Our starting design is a helical minibinder of 67 residues, set against a Fis family transcriptional regulator from Burkholderiaceae, possibly just one domain of that protein.

The target: MPGKSRTRKHTPPAMSPLLRALTFSRAAHEPITQAMLLQCYTGLDAFRRGRGSRELFTTLERQLLIAEELCRLGYHPDDIADVQEAHAAMMHIDAAEKETGVWVMGDADYAWVCVAFKLFGRQLSVASLEGIAKAEARMVEGLLSAKRRIASAEVAT

The starting binder: DLEEEIIKAILKLLKKALKSNKPAVIALIANTVEQYAKSFGDDDDDESVKKVIKKLRKILKKFLKKL

Backbone model:
């Protein structure tokens, strides 16, 4: 059903998504991975309340880029499309802020980012610290590579 | 109730991080708590959330001071 909320399916006495993600990350967890997830959910809550910021946007987008690189490293690789939908959601709220001066995260954008952070929690529950460090390094290299391409295009004119 | 769940997660994680004595992790938690506290502007009437966050900031500052 187009535009239908997923909240109707949340009836069992289960842990909240945040508490469940932190609990399920125990097997591969270090306090560092739990702190990374905490960044995701505190930032997401701020955006949901209309209290986003450029700093929080950058923090959340970094985490989504790490999740995308974790997919490429083989951690839940079939779910990369969900991360890409969350990137699109973040670009949507960024574009709205640049146009209006206000951070607005609608229900659809919120839902996609939630899906991606649940995936990130599952990745962190099985990833080694080395795998996480590799994903971060690949994210940084990708950003530097994109910057070089933009600079090269400007010089060609 | 999402805010309550986030506060529960912060408290659980802070207890674990303090036991492990990992300064880099504790600094990350402190930054996260500070950013979250900023998201509850001056007009926020939820005093129970503000009180818990203020207590967490005090605990983290005291611990980081010892490092």
């Amino acid at each position: 059903m187009p535009g239908k909320s997923r909240t109707r399916k949340h009836t069992p006495p289960a842990m909240s998504p945040l508490l469940r993600a932190l609990t399920f990350s125990r097997a591969a967890h270090e306090p560092i991975t739990q702190a990374m997830l905490l960044q995701c959910y505190t930032g997401l809550d701020a955006f949901r309340r209309g209290r986003g910021s450029r700093e929080l946007f950058t923090t959340l987008e970094r985490q989504l880029l790490i999740a995308e690189e974790l997919c490429r490293l083989g951690y839940h690789p079939d779910d990369i499309a969900d991360v890409q939908e969350a990137h699109a959601a973040m670009m949507h709220i960024d574009a709205a802020e640049k146009e209006t001066g206000v951070w607005v995260m609608g229900d659809a954008d919120y839902a996609w980012v939630c899906v991606a952070f649940k995936l990130f929690g599952r990745q962190l529950s099985v990833a080694s610290l080395e795998g996480i460090a590799k994903a971060e390094a690949r994210m940084v290299e990708g950003l530097l590579s994109a910057k070089r391409r933009i600079a090269s295009a400007e010089v060609a004119t | 109730d999402l805010e309550e769940e986030i506060i529960k997660a912060i408290l659980k994680l802070l207890k674990k991080a303090l036991k492990s004595n990992k300064p880099a992790v504790i600094a990350l938690i402190a930054n996260t708590v500070e950013q979250y506290a900023k998201s509850f502007g001056d007009d926020d009437d939820d005093e129970s959330v503000k009180k818990v966050i203020k207590k967490l900031r005090k605990i983290l500052k005291k611990f980081l001071k010892k490092l």

Nothing here is measured in a lab: every structure and outcome is a computed prediction.

The binder lays two helices against the target. From the first, Ile6 rests on the target's Tyr41, Thr42 and Asp45, Ile10 on Leu38, and Leu13 on Pro31, Gln34 and Ala35. From the second, Val25, Leu28 and Thr32 extend this patch, Tyr36 hydrogen-bonds to the target's Asp45, and Ser39 and Phe40 meet its Arg49. At the edges, the binder's Glu3, Lys22 and Asp43 form salt bridges with the target's Arg49, Glu30 and Arg51, respectively. This design is the current lead, and changes are always made to the binder.

We begin with Lys16Glu and Asn31Asp, which together rank far worse. Lys16 in the lead only grazes the target's His29, Pro31 and Gln34, Asn31 has no stable partner, and the variant cannot be placed reliably. Added negative charge may be unwelcome near the target's Glu30, but the old contacts explain little.

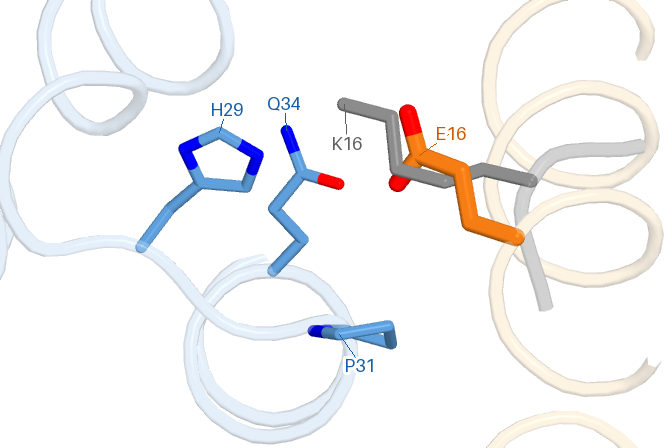
Lys16Glu, overlaid on the earlier pose, beside the target's His29, Pro31 and Gln34, with the old side chain gray, the new one orange and target residues blue. In every panel, a dashed line is a polar contact in that particular model; the description keeps to bonds found in a majority of the models.

The next round combines Gln35Glu, Ser39Asp and Phe40Ile, and the modelled interface deteriorates sharply. No clear binding position emerges. In the lead, Ser39 hydrogen-bonds to the target's Arg49, Phe40 lies against that same arginine, and Gln35 brushes Glu55 and Leu56. Disturbing both partners of Arg49 could be costly, as could putting an acid near Glu55.

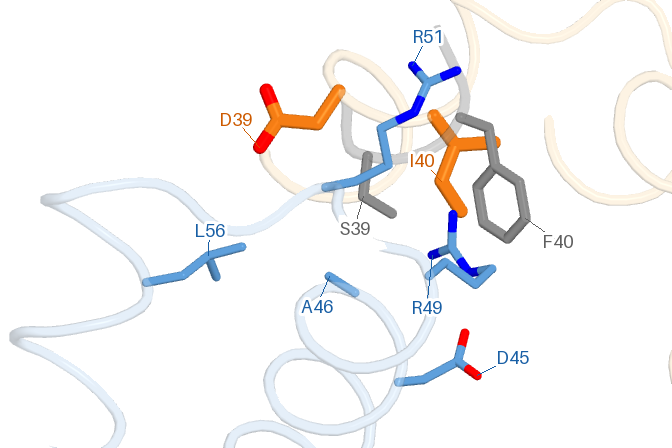
Ser39Asp and Phe40Ile, superimposed on the earlier pose, near the target's Ala46, Arg49 and Arg51.

Now take Tyr36His, which comes out far behind in the prediction. The tyrosine covers the target's Thr42 and Asp45 and hydrogen-bonds to the latter, whereas the histidine variant finds no dependable pose. Histidine is also a ring that can donate a hydrogen bond, but it is shorter and may be unable to do both jobs here.

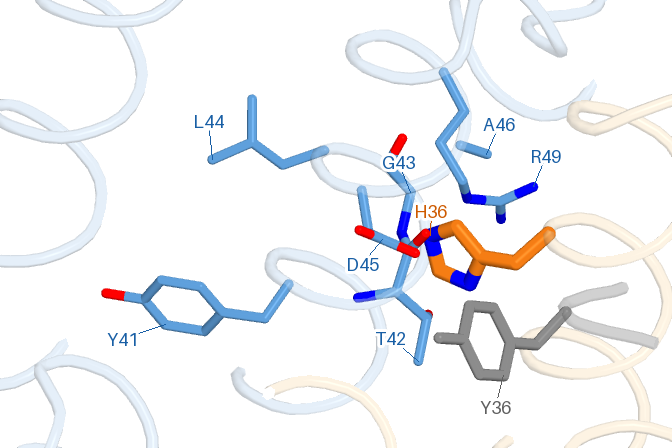
Tyr36His, overlaid on the earlier pose, with the target's Thr42, Asp45 and their neighbours.

With Ile10Tyr and Val25Ala, predicted affinity decreases steeply. Ile10 normally sits on the target's Leu38 and Val25 on Pro31 and Ile32, but the variant's placement is uncertain. One side chain grows and the other shrinks, so crowding and lost hydrophobic contact are both plausible.

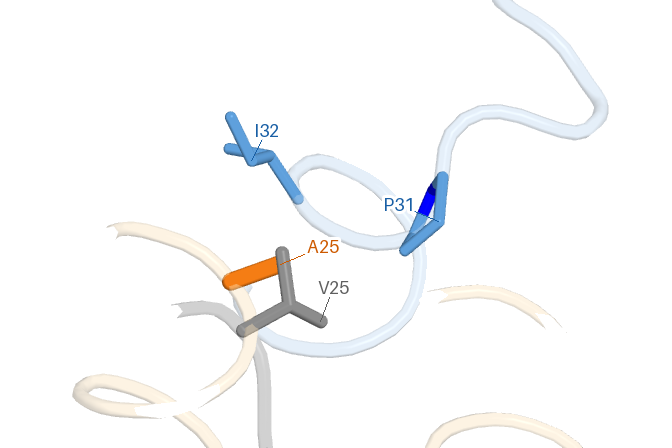
Val25Ala beside the target's Pro31 and Ile32.

Then comes Ile6Tyr, and it ranks worse. Isoleucine fits against the target's Tyr41, Thr42 and Asp45, while tyrosine leaves the model unsure where the binder goes. A long, rigid ring may be awkward in a space that takes an aliphatic side chain.

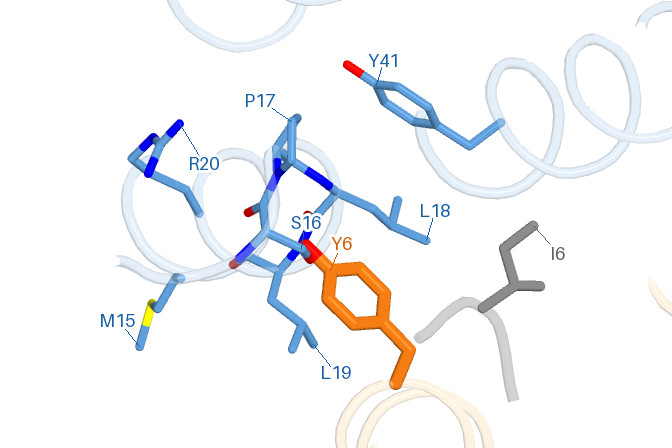
Ile6Tyr, laid onto the earlier pose, with the target's Tyr41 and the stretch from Met15 to Arg20.

Pairing Leu13Ile with Tyr36Lys puts the design well behind in the prediction. The lead has Leu13 on the target's Pro31, Gln34 and Ala35, and Tyr36 on Thr42 and Asp45; the variant has no trustworthy pose. Lysine could in principle pair with that aspartate, but it lacks the ring's flat surface. Isoleucine, branching nearer the backbone than leucine, may share the blame.

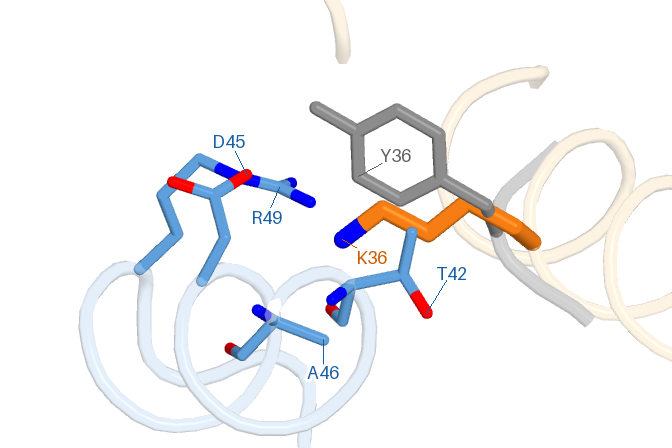
Tyr36Lys, superimposed on the earlier pose, near the target's Thr42, Asp45, Ala46 and Arg49.

For Val25Met with Ser39Gln, the modelled interface deteriorates markedly, and the docking becomes uncertain. Both changes lengthen a compact side chain, one against the target's Pro31 and Ile32, the other against Ala46 and Arg49. Either site may be short of room.

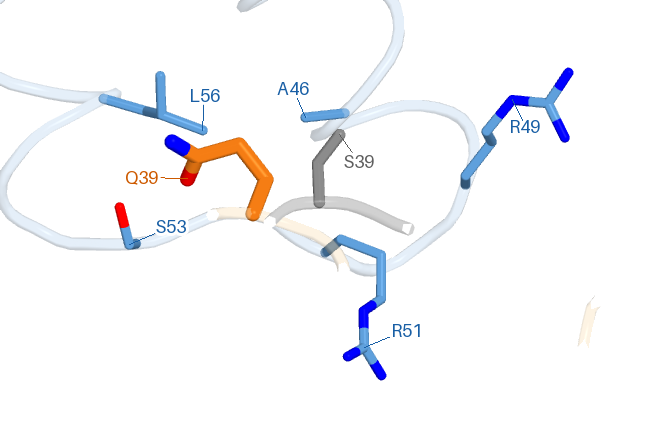
Ser39Gln near the target's Ala46, Arg49 and Arg51.

The following round makes Ala24Pro, and predicted affinity increases. Neither residue holds a steady contact with the target, although elsewhere the binder's Glu3 now presses against the target's Asp45. The explanation may lie within the binder: proline restricts the backbone and is often comfortable in the first turn of a helix, which is where this one sits. The variant becomes the current lead.

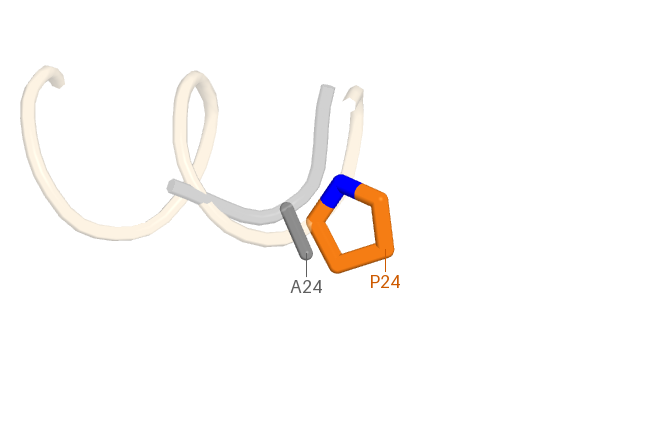
Ala24Pro, with no target residue near enough to be drawn.

On that background, Phe40Leu with Ile59Val ranks much worse and gives no convincing pose. Phe40 had been lying against the target's Arg49, and leucine cannot offer the aromatic face that arginine often favors. Ile59, in the third helix, makes no regular target contact, so any effect there would probably come through the binder's fold.

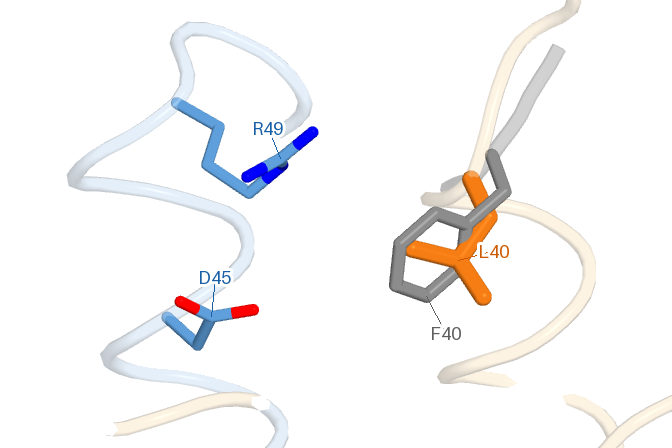
Phe40Leu beside the target's Asp45 and Arg49.

Next is Ile10Met alone, which comes out behind in the prediction. Methionine touches the target's Leu38 just as isoleucine does, so the contacts do not account for the drop. Perhaps the stiffer, branched side chain fills this spot better.

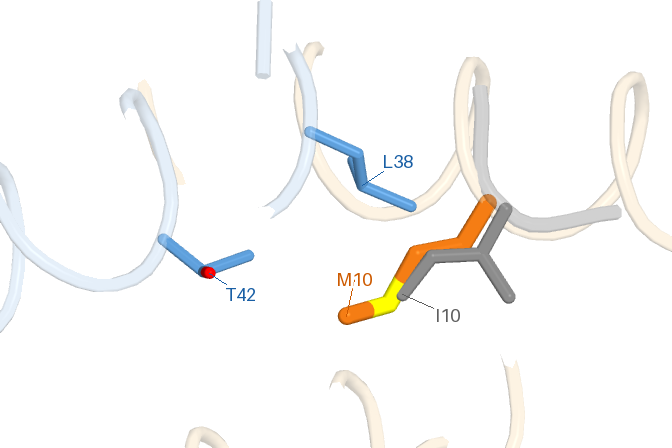
Ile10Met with the target's Leu38 and Thr42, the old binder overlaid on the new pose.

Lys12Thr and Lys16Tyr follow, with a large decrease in predicted affinity. Position 12 stays out of contact. Where Lys16 skimmed the target's Gln34, tyrosine settles on Glu30 and Pro31, and the binder's Leu13 picks up Leu38. But the binder's Glu3 stops packing on the target's Asp45, Thr32 leaves Thr42, and the binder's own Asp45 loses a salt bridge to Arg49. New contacts at one end seem to come at the expense of the other.

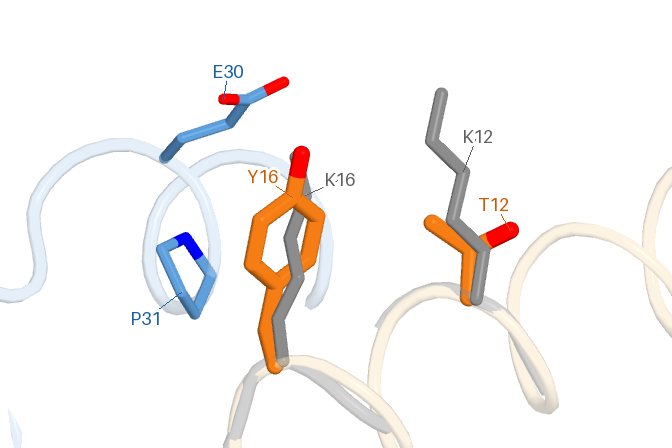
Lys16Tyr and Lys12Thr with the target's Glu30 and Pro31, the old binder laid onto the new pose.

Combining Ile10Met, Ser39Pro and Phe40Met makes the modelled interface deteriorate badly, leaving no settled pose. The first change is already unfavorable alone, and the others alter residues that meet the target's Arg49. A proline this late in a helix is also likely to disrupt it, because it has no backbone hydrogen to donate.

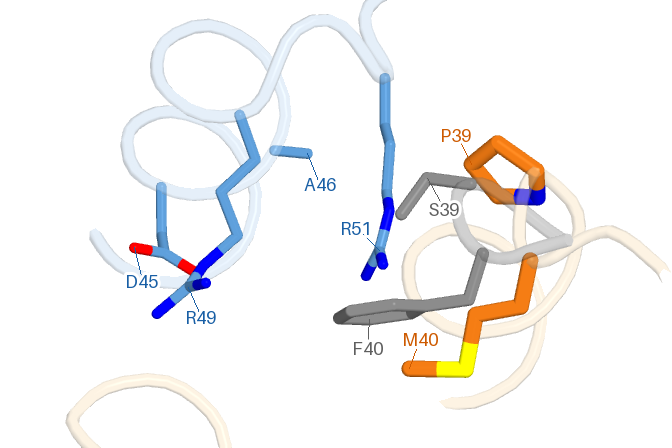
Ser39Pro and Phe40Met near the target's Asp45, Ala46, Arg49 and Arg51.

We turn to Ala17Phe, which ranks far worse. This first-helix alanine has no lasting target contact, yet with phenylalanine the complex cannot be modelled with confidence. The likely lesson is that a small residue can matter by leaving room, either for the target or for the binder's own helices.

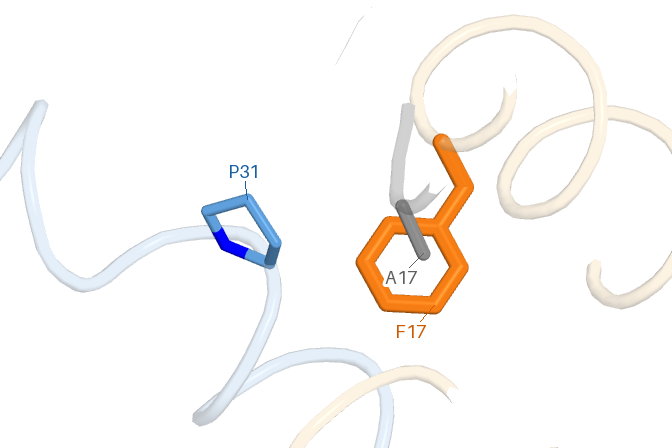
Ala17Phe beside the target's Pro31.

Glu5Leu, Ile6Val and Phe40Leu together fall far behind in the prediction, with the binder's position unresolved. Glu5 has no steady partner in the lead. Valine shortens the side chain resting on the target's Tyr41, Thr42 and Asp45, and leucine again removes the ring beside Arg49. Either loss could contribute.

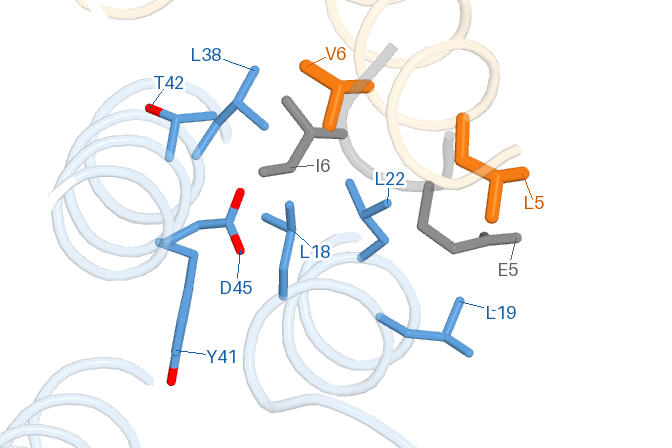
Ile6Val and Glu5Leu with target residues including Leu38, Tyr41, Thr42 and Asp45.

With Lys22Asn, Tyr36Asn and the binder's Asp45Gln, predicted affinity decreases greatly, and no reliable pose remains. Lys22 has no persistent contact in the current lead. The other changes remove the ring on the target's Thr42 and Asp45, and the charge that pairs with its Arg49, making them the likelier causes.

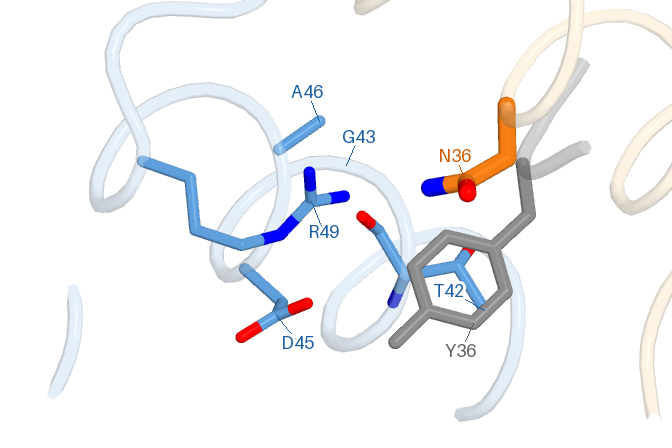
Tyr36Asn, overlaid on the earlier pose, near the target's Thr42, Asp45 and Arg49.

Another round pairs Ala27Lys with Leu28Met, and the modelled interface improves. Position 27 makes no steady contact before or after. Leu28 touched just the target's Ala35, whereas methionine also reaches Ile32 and Met36. A longer, flexible side chain plausibly suits this hydrophobic surface, though the lysine's share is unknown. Both changes carry forward into the current lead.

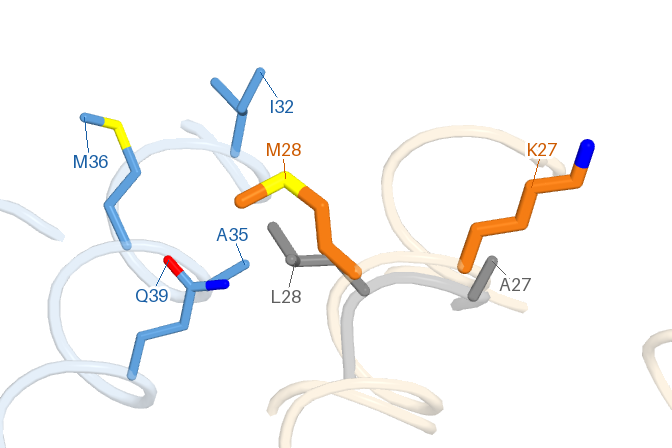
Leu28Met and Ala27Lys with the target's Ile32, Ala35, Met36 and Gln39.

Now we make Glu3Asp and Ile6Met, and the design ranks far better. The binder shifts on the target. Aspartate gives up Glu3's salt bridges to the target's Arg48 and Arg49 and its packing on Asp45, while staying near that like charge. Ile6 was touching Thr42 and Asp45; methionine reaches Tyr41, Leu44, Asp45 and Tyr110.

The binder's Ala9 and Ile10 also arrive on the target's Tyr41, and Ile10 trades Leu38 for Thr42, while Leu2 leaves Asp45 and Leu13 leaves Pro31. Closer packing around Tyr41 may outweigh the lost salt bridges, but we cannot credit either change alone. This is now the current lead.

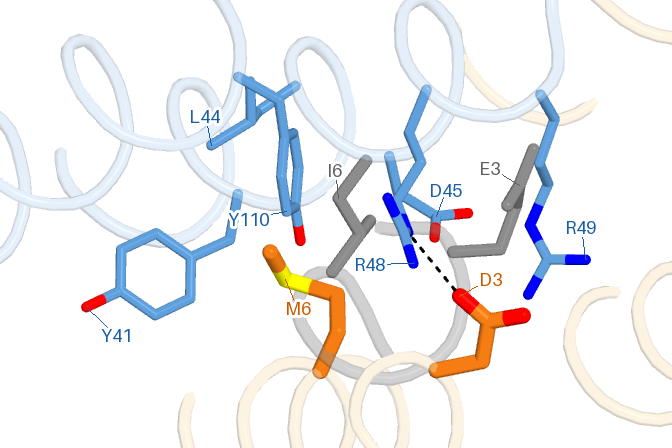
Ile6Met and Glu3Asp among the target's Tyr41, Leu44, Asp45, Arg48, Arg49 and Tyr110, the old binder superimposed on the new pose.

From there, Met6Ile, Leu13Phe and Lys22Asn come out ahead in the prediction. The restored isoleucine keeps the target's Tyr41, lets go of Leu44, Asp45 and Tyr110, and finds Cys114, so this seating apparently does not need methionine. Phe13 covers the same Gln34, Leu37, Leu38 and Tyr41 as leucine, perhaps more fully. Asn22 touches the target's Phe24, where lysine had no stable partner.

Elsewhere, the binder's Leu2 gains Cys114, Ser48 hydrogen-bonds to Arg49, and Asp3 hydrogen-bonds to Tyr110. Both Asp3 and Ile10 draw away from the target's Asp45, which for Asp3 probably eases a repulsion. All three changes are kept, their separate effects unknown.

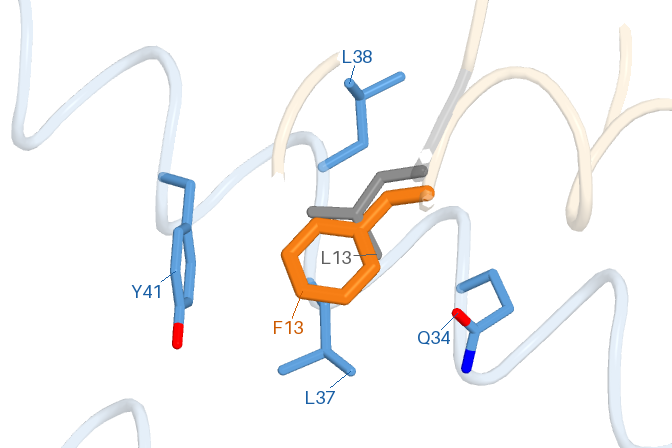
Leu13Phe against the target's Gln34, Leu37, Leu38 and Tyr41.

That design is the best overall. It carries Glu3Asp, Leu13Phe, Lys22Asn, Ala24Pro, Ala27Lys and Leu28Met, ranks far better than the start, and has a confidently predicted interface.

Its sequence: DLDEEIIKAILKFLKKALKSNNPPVIKMIANTVEQYAKSFGDDDDDESVKKVIKKLRKILKKFLKKL

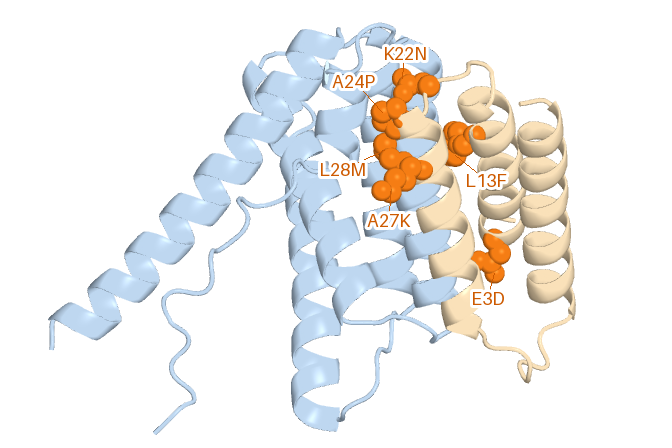
The whole final complex, with the target pale blue, the binder pale orange and the side chains that differ from the start as orange spheres.

So what does this target want? The predictions favor a hydrophobic surface over its Leu38, Tyr41 and Thr42, built from the binder's aliphatic residues at 6 and 10, Phe13 and Thr32. Alongside, compact Val25 covers the target's Pro31 and Ile32, Pro24 and Asn22 meet its Phe24, and flexible Met28 ends up on its Pro17 and Leu18.

They also favor keeping the binder's Tyr36, with ring and hydroxyl at the target's Thr42 and Asp45, and an aromatic Phe40 beside Arg49. Acidic residues suit the basic rim, where the binder's Asp3, Glu5, Asp44 and Asp46 pair with the target's Arg48, Lys118, Arg51 and Arg49, respectively.

What the predictions discourage is replacing Tyr36, putting a bulky ring at 6 or 17, or using methionine at 10. Designs that alter Lys16, Val25, Ser39 or Phe40 also rank poorly, but those changes always come with others, so treat them as cautions rather than rules.